# Nanobody variants against a Companilactobacillus shikimate dehydrogenase

Target, shikimate dehydrogenase (NADP(+)) from Companilactobacillus: MSQALYGLIGYPAMHSKSPQMHNAALSRLHIDAKYQAFEFPPTKLDEEVQKLKLMNIQGFNVTMPYKQAIISYLDEVDPLADKLQSVNTVKKVGQKWVGTSTDGPGFWHTIKNYPQKALILGTGGAARSIISSAPADVELKVYNRHSKRFDHHYQQLKELFGIELQPLSEIKNDLSEADLIVNATNAGMSDNESILSVEDLSQAKANAHVVDIIYRDTPTALINNALQAGLTAENGLNMLVGQGILSFNFWFGQPAPEDLMQKMVHQ

Starting binder, a 117-residue nanobody (VHH): QLQLVESGGGLVQAGGSMRLSCAASGSFSSPYMGWHRQAPGKQRELVAAIGGFVADYDDSVKGRFTISRDNTKNTVYLQMNSLKVEDTAVYYCARGFIGSRSGYDYWGQGTQVTVSS

A model of the two together, with the target as the first chain:
């Protein structure tokens, strides 16, 4: 009797925390399955997808750069993932591959105190996932840097969600009322620059919470600035766990051991 | 504790209209809601779903049924027009944890809709 195969595809993928959290969950629940990473460059995507089919993979996560490209290999895509043109979770149902997105719901799953007002920085794939999955009673305001591409992003956001994109320079008008502030950009991933200064964050509510979806070995400048301003802050590890929990629930039709998966990622 | 209560079902003549309501009580924050139906001897099937700025419909009801939401009342509606005898079923409201047809984890008790010829 062969063990069921699950996994992650991406480039890079070998340093992902997903295998450790999923394999711990599988062991805890006595599910006879394993979860492994499959790392390959974009030129190998077709070849590697064929290998996954031959290996009879039962489900997998998808990360950069394959969240859009994988769609052409799926038999079905749920409506939200199709609208976003982004799939992070695939399940084999019979002989079909069905795709969905747990990134957005995963983010909100880990938010302890749902905000009345949330400020979202960015318009990329991560931002769109978070926006699209927000609870209906959360007021969202979305900001981006005012670059030459700003009008393009404005039209895209309005078409997708009916939301008016605002220039980042106007965020000061909303900081004093925000309960949640989310960096959904890559700002701060490879440098020590922060999208919001300590001065900006000092204008926020004393109980505001800051999320930077980036996670690194060291805190991002945004996280450090938020803590210096007296705010609570977290990085993207909780969103990673949240999407993992919901992918697990989707694959196995049962609740993931959330505390264990949190522990495995934060160790 | 989350509870989903359907109302608005009953008897209607073919070609008629009916509006179902699903009131949520308790802690409720998911954007994903759906209406399912189960005809006698058949499997439960998705009729309409709403969430993530997207509404989705089974092909058999497109153009006749409309799902909508009133967040101030924590209520989801299914407006059913041009009803057919084939629409006869128990209709269930459900909450999803993701925007997938197989991602529903809370269910109401159901309300009977009977369409007479």

The site comprised several target helices, bearing P79, L80, P105, I131–S133, F161 and L246–F250, and adjoining loops that included D78 and A134–V138. In the starting design, CDR1 residue Y32 lay against target L80 and P105, CDR2 residue F53 against target I131, S132 and F161, and CDR3 against target L246, N249 and F250. Residues are numbered sequentially along each chain, not by an antibody scheme. All structures and binding outcomes were computed, not measured.

## Variant 1: S29D, P31L and V54L

The combined S29D, P31L and V54L change was predicted to hurt binding severely. In the starting binder, S29 and P31 of CDR1 had touched target Y114 and S133, respectively, and V54 of CDR2 had touched target K83. The variant could not be placed reliably on the target. Added charge or bulk may have disturbed the fit, but no single swap could be blamed. The starting sequence remained the working design.

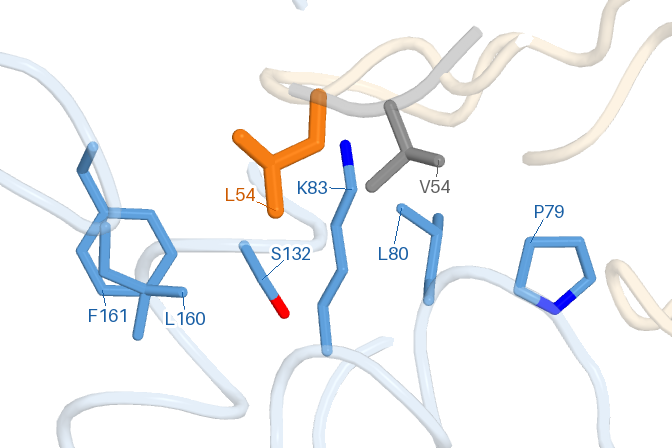
Binder swap V54L near target P79, L80, K83 and F161, with the old side chain in gray, the new one in orange and target residues in blue. Each close-up shows one of several predicted models, with close polar atoms joined by dashes; the description keeps to bonds found in a majority of the models.

## Variant 2: G52K, S100L and S102G

With G52K, S100L and S102G, the binder was predicted to grip the target better. In CDR2, G52 had only grazed target L80 and S132. K52 lay against target A134, A136 and L140 and hydrogen-bonded to the backbone of A136 and V138, a role suited to a long side chain whose amine can reach loop carbonyls. In CDR3, position 100 left target F250 to rest on P79 and form a backbone hydrogen bond to D78, while position 102 lost its marginal contact with F250.

The pose shifted as well. Binder F53 gained target L140 and I163 but lost its backbone bond to K83, binder R101 gained a backbone bond to target D78, and binder Y32 and I98 left target P105. All three swaps entered the working design, their individual contributions unresolved by this comparison.

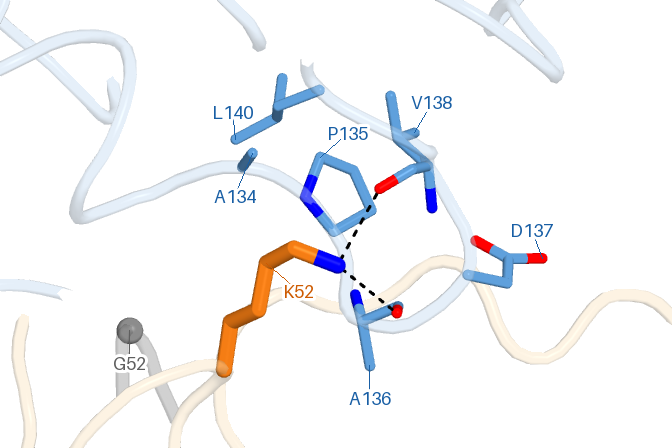
Binder swap G52K beside target A134–V138 and L140, with the old binder superimposed on the new pose.

## Variant 3: L100Y

The L100Y mutant was classified as reducing predicted affinity. Like leucine, the tyrosine touched target P79 and formed a backbone hydrogen bond to D78, and it also reached L80. However, neighboring binder R101 lost its own bond to target D78, suggesting that the larger ring displaced this stretch of CDR3. L100 was retained.

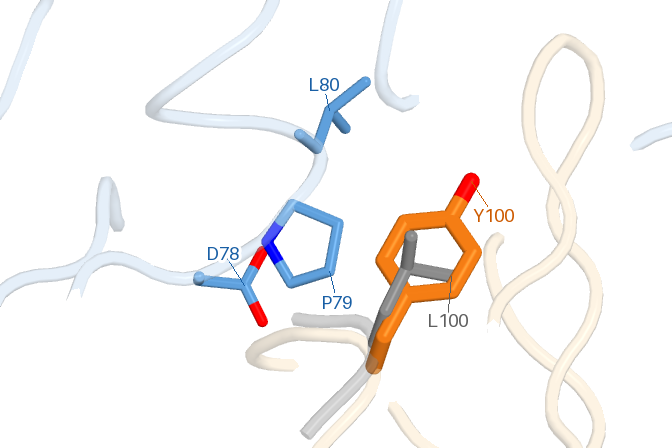
Binder swap L100Y beside target D78, P79 and L80.

## Variant 4: K52I

The K52I variant showed poorer predicted binding. Isoleucine touched only target A136, giving up A134, L140 and the hydrogen bonds to the loop backbone, and binder F53 also lost target L140. A shorter, branched side chain without a donor cannot make those bonds, which probably accounted for the decline. K52 stayed in the working design.

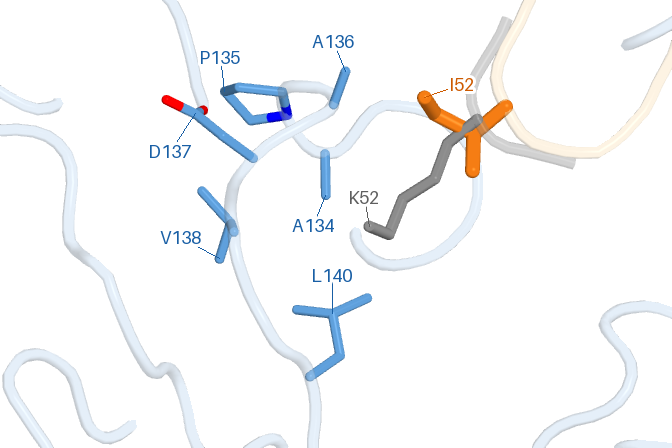
Binder swap K52I beside the target's A134–V138 loop and L140.

## Variant 5: G102S

When G102S was introduced into the working design, modelled binding improved. Glycine had made no consistent contact, whereas the restored serine rested against target F250. Serine may also have steadied CDR3, since its backbone is less flexible than glycine's. The reversion was carried forward, and it implied that the gain in variant 2 had come from G52K, S100L or both.

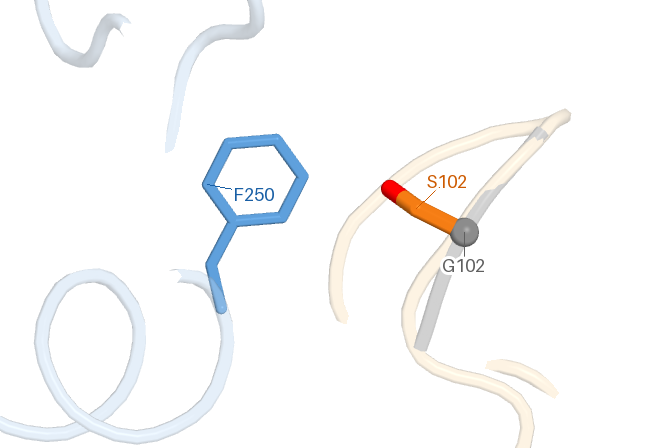
Binder swap G102S beside target F250.

## Variant 6: S102P

The S102P change was predicted to hurt binding. Proline still touched target F250, but binder L100 and R101 lost their backbone bonds to target D78, and L100 left target P79. New hydrogen bonds from binder Y32 to target D78 and the L80 backbone, and a contact between binder V54 and target L80, evidently did not compensate. Proline's constrained ring may have forced CDR3 into a less suitable shape, and S102 was kept.

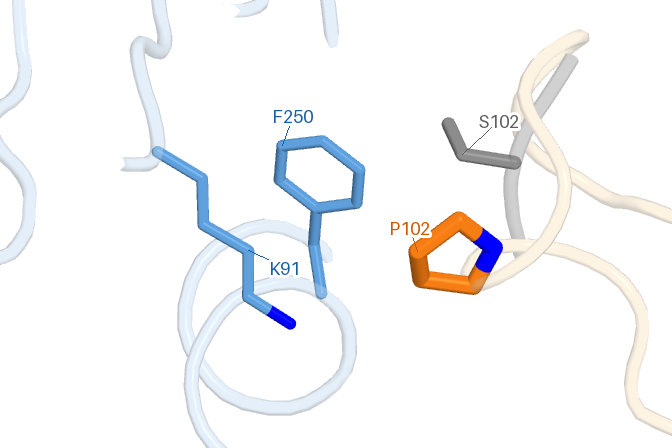
Binder swap S102P near target K91 and F250, with the old binder superimposed on the new pose.

## Variant 7: K52F, F53E and R101H

With K52F, F53E and R101H, the binder was expected to grip the target far worse, and no dependable pose emerged. K52F removed the amine that had bonded to the target loop. F53E put a negative charge where a ring had met the largely nonpolar patch of target I131, S132, L140, F161 and I163. R101H altered a residue that had engaged target D78 and P79. Any of these could have contributed, and none was kept.

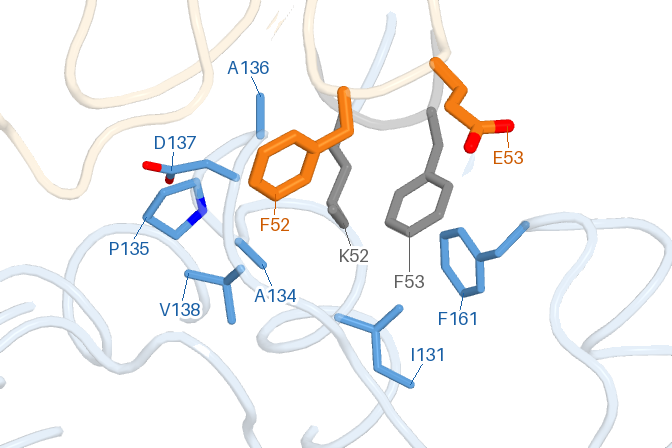
Binder swaps K52F and F53E near target I131, A134–V138 and F161, with the variant superimposed on the earlier pose.

## Variant 8: L100W

The prediction classed L100W as affinity-reducing. Leucine had engaged target D78, P79 and L80, whereas tryptophan lay against target E76, V98 and F250. Binder F97 gained target L246, but binder R101 lost target D78 and P79, and binder S102 lost target F250. As with tyrosine, a large aromatic residue here appeared to loosen the hold of CDR3 on target D78. The working design kept L100.

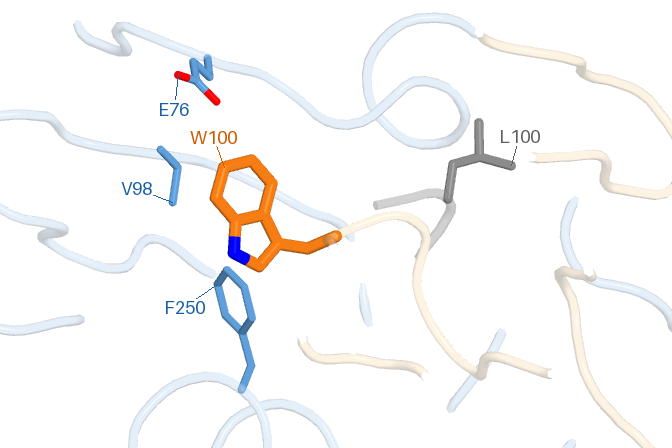
Binder swap L100W near target E76, V98 and F250, with the old binder superimposed on the new pose.

## Variant 9: S30F

The S30F variant showed essentially unchanged binding in the model. This CDR1 serine had only brushed target P135, and phenylalanine did little more at P135 and A136, while binder P31 lost target S133. The position seemed too peripheral for a ring to find useful packing, and the swap was not adopted.

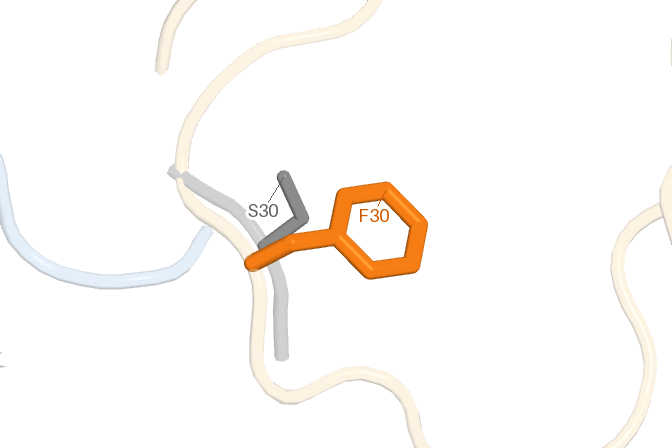
Binder swap S30F, with no target residue near enough to be drawn.

## Variant 10: F28R, K52M and G99K

When F28R, K52M and G99K were introduced together, predicted binding was greatly weakened, and the binder's placement became uncertain. Previously, binder F28 had grazed target D137, and binder G99 had grazed target D78 and T100. Methionine lacks the amine with which K52 had bonded to the target backbone, and lysine at position 99 may have crowded CDR3. These possibilities could not be separated from an effect of F28R, and the working design was unchanged.

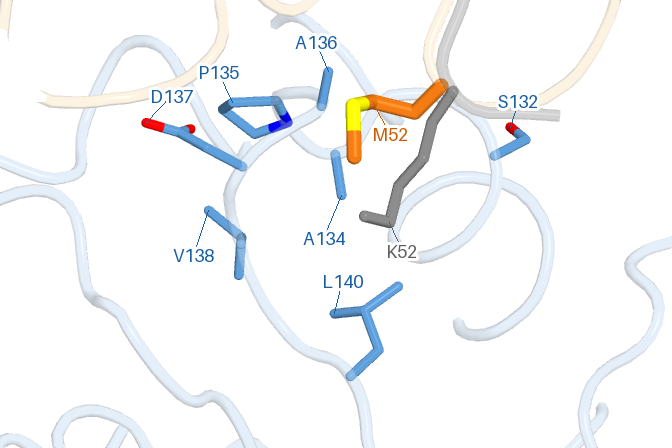
Binder swap K52M near target S132, A134–V138 and L140, with the variant superimposed on the earlier pose.

## Variant 11: F28M

The F28M change was about neutral for computed binding. This CDR1 phenylalanine had made only glancing contact with target D137, and methionine made no persistent contact, so little appeared to be at stake. F28 was retained.

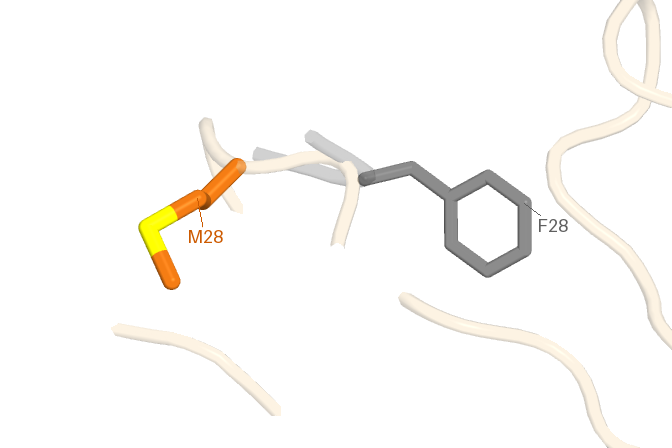
Binder swap F28M, with the old binder superimposed on the new pose and no target residue near enough to be drawn.

## Variant 12: Y32N, I98W and S102L

With Y32N, I98W and S102L, the binder was predicted to grip the target less well. Y32 had rested on target L80 and P105, but asparagine scarcely reached L80. Binder position 98 added target P105 to its contacts with L246, N249 and F250. Binder L102 kept target F250 and gained packing and a backbone bond with D78, while binder K52 gained a bond to the target P135 backbone. Loss of the ring at position 32, or strain from a bulkier CDR3, may have outweighed these gains. None of the swaps was kept.

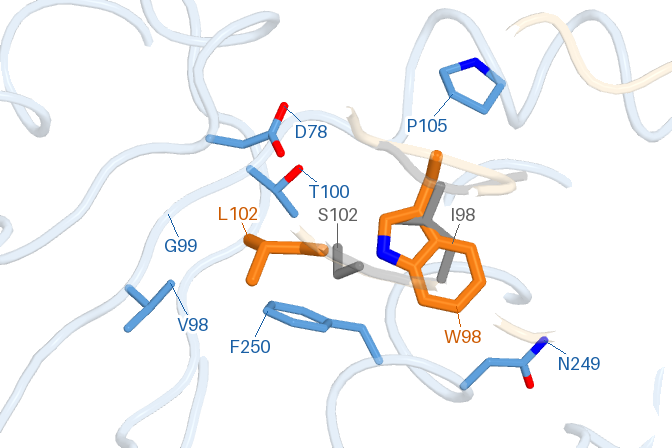
Binder swaps I98W and S102L near target D78, P105, N249 and F250.

## Variant 13: Y32F

The Y32F mutant was classified as enhancing predicted affinity. Phenylalanine preserved the contacts with target L80 and P105 and added S133. Nearby, binder P31 gained target A134 and A136, and binder K52 gained a hydrogen bond to the target P135 backbone while losing its packing against A136. Removing the hydroxyl probably let the ring settle against this mostly nonpolar surface and drew CDR1 closer. The swap entered the working design.

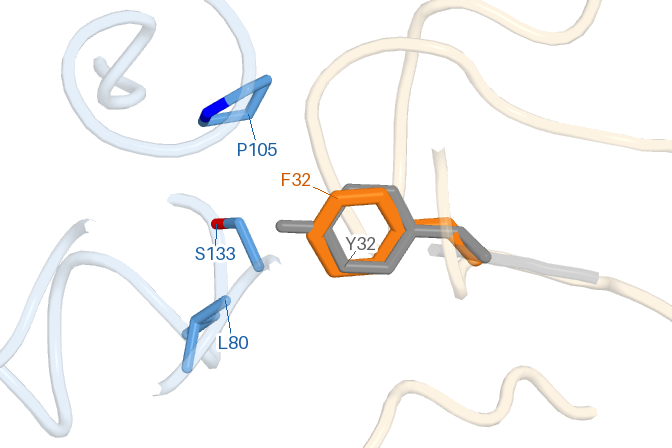
Binder swap Y32F beside target L80, P105 and S133.

## Variant 14: P31S, F53H and L100K

The variant combining P31S, F53H and L100K showed much poorer predicted binding and had no reliable pose. Binder P31 had lain along target S133–A136, binder F53 on the patch around target I131 and F161, and binder L100 on target P79. Each swap made a nonpolar contact residue more polar, which plausibly undermined packing, although their separate effects were unknown. None was carried forward.

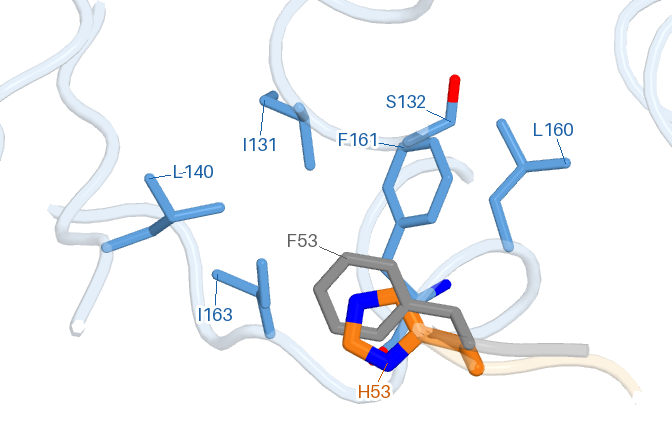
Binder swap F53H near target I131, L140, F161 and I163, with the variant superimposed on the earlier pose.

## Final design and preferences of the site

The best design was variant 13, which differed from the start by Y32F, G52K and S100L. It had a confidently modelled interface and far better predicted binding than the starting design.

Final sequence: QLQLVESGGGLVQAGGSMRLSCAASGSFSSPFMGWHRQAPGKQRELVAAIGKFVADYDDSVKGRFTISRDNTKNTVYLQMNSLKVEDTAVYYCARGFIGLRSGYDYWGQGTQVTVSS

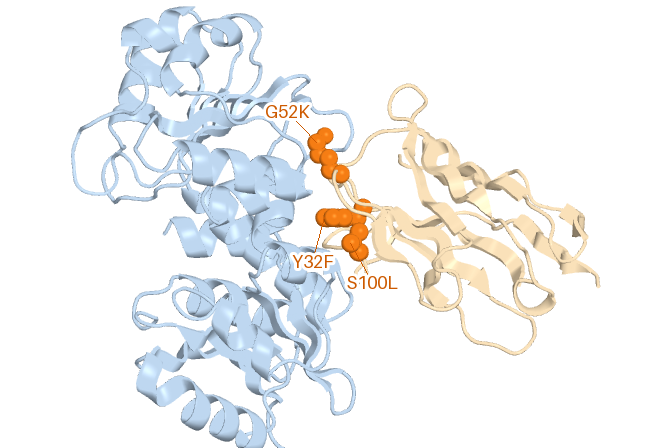
The whole final complex, with the target in pale blue, the binder in pale orange and side chains that differ from the start as orange spheres.

The predictions favored a binder with phenylalanine at position 32, against target L80, P105 and S133, and lysine at 52, donating hydrogen bonds to the backbone of the target's P135–V138 loop. In CDR3, they favored leucine at 100, on target P79, and serine at 102, on target F250, with the backbone of binder residues 100 and 101 bonded to target D78. Single swaps supported these four side-chain preferences. Nonpolar binder residues P31, F53, F97 and I98 also carried the modelled interface, although none was varied alone.

The predictions disfavored isoleucine at binder position 52, large aromatics at 100 and proline at 102, as well as combinations that put polar or charged residues at 32 or 53 in place of the benzene rings. Swaps at peripheral positions 28 and 30 made little difference, and new contacts did not pay off when they came at the cost of the CDR3 backbone bonds to target D78.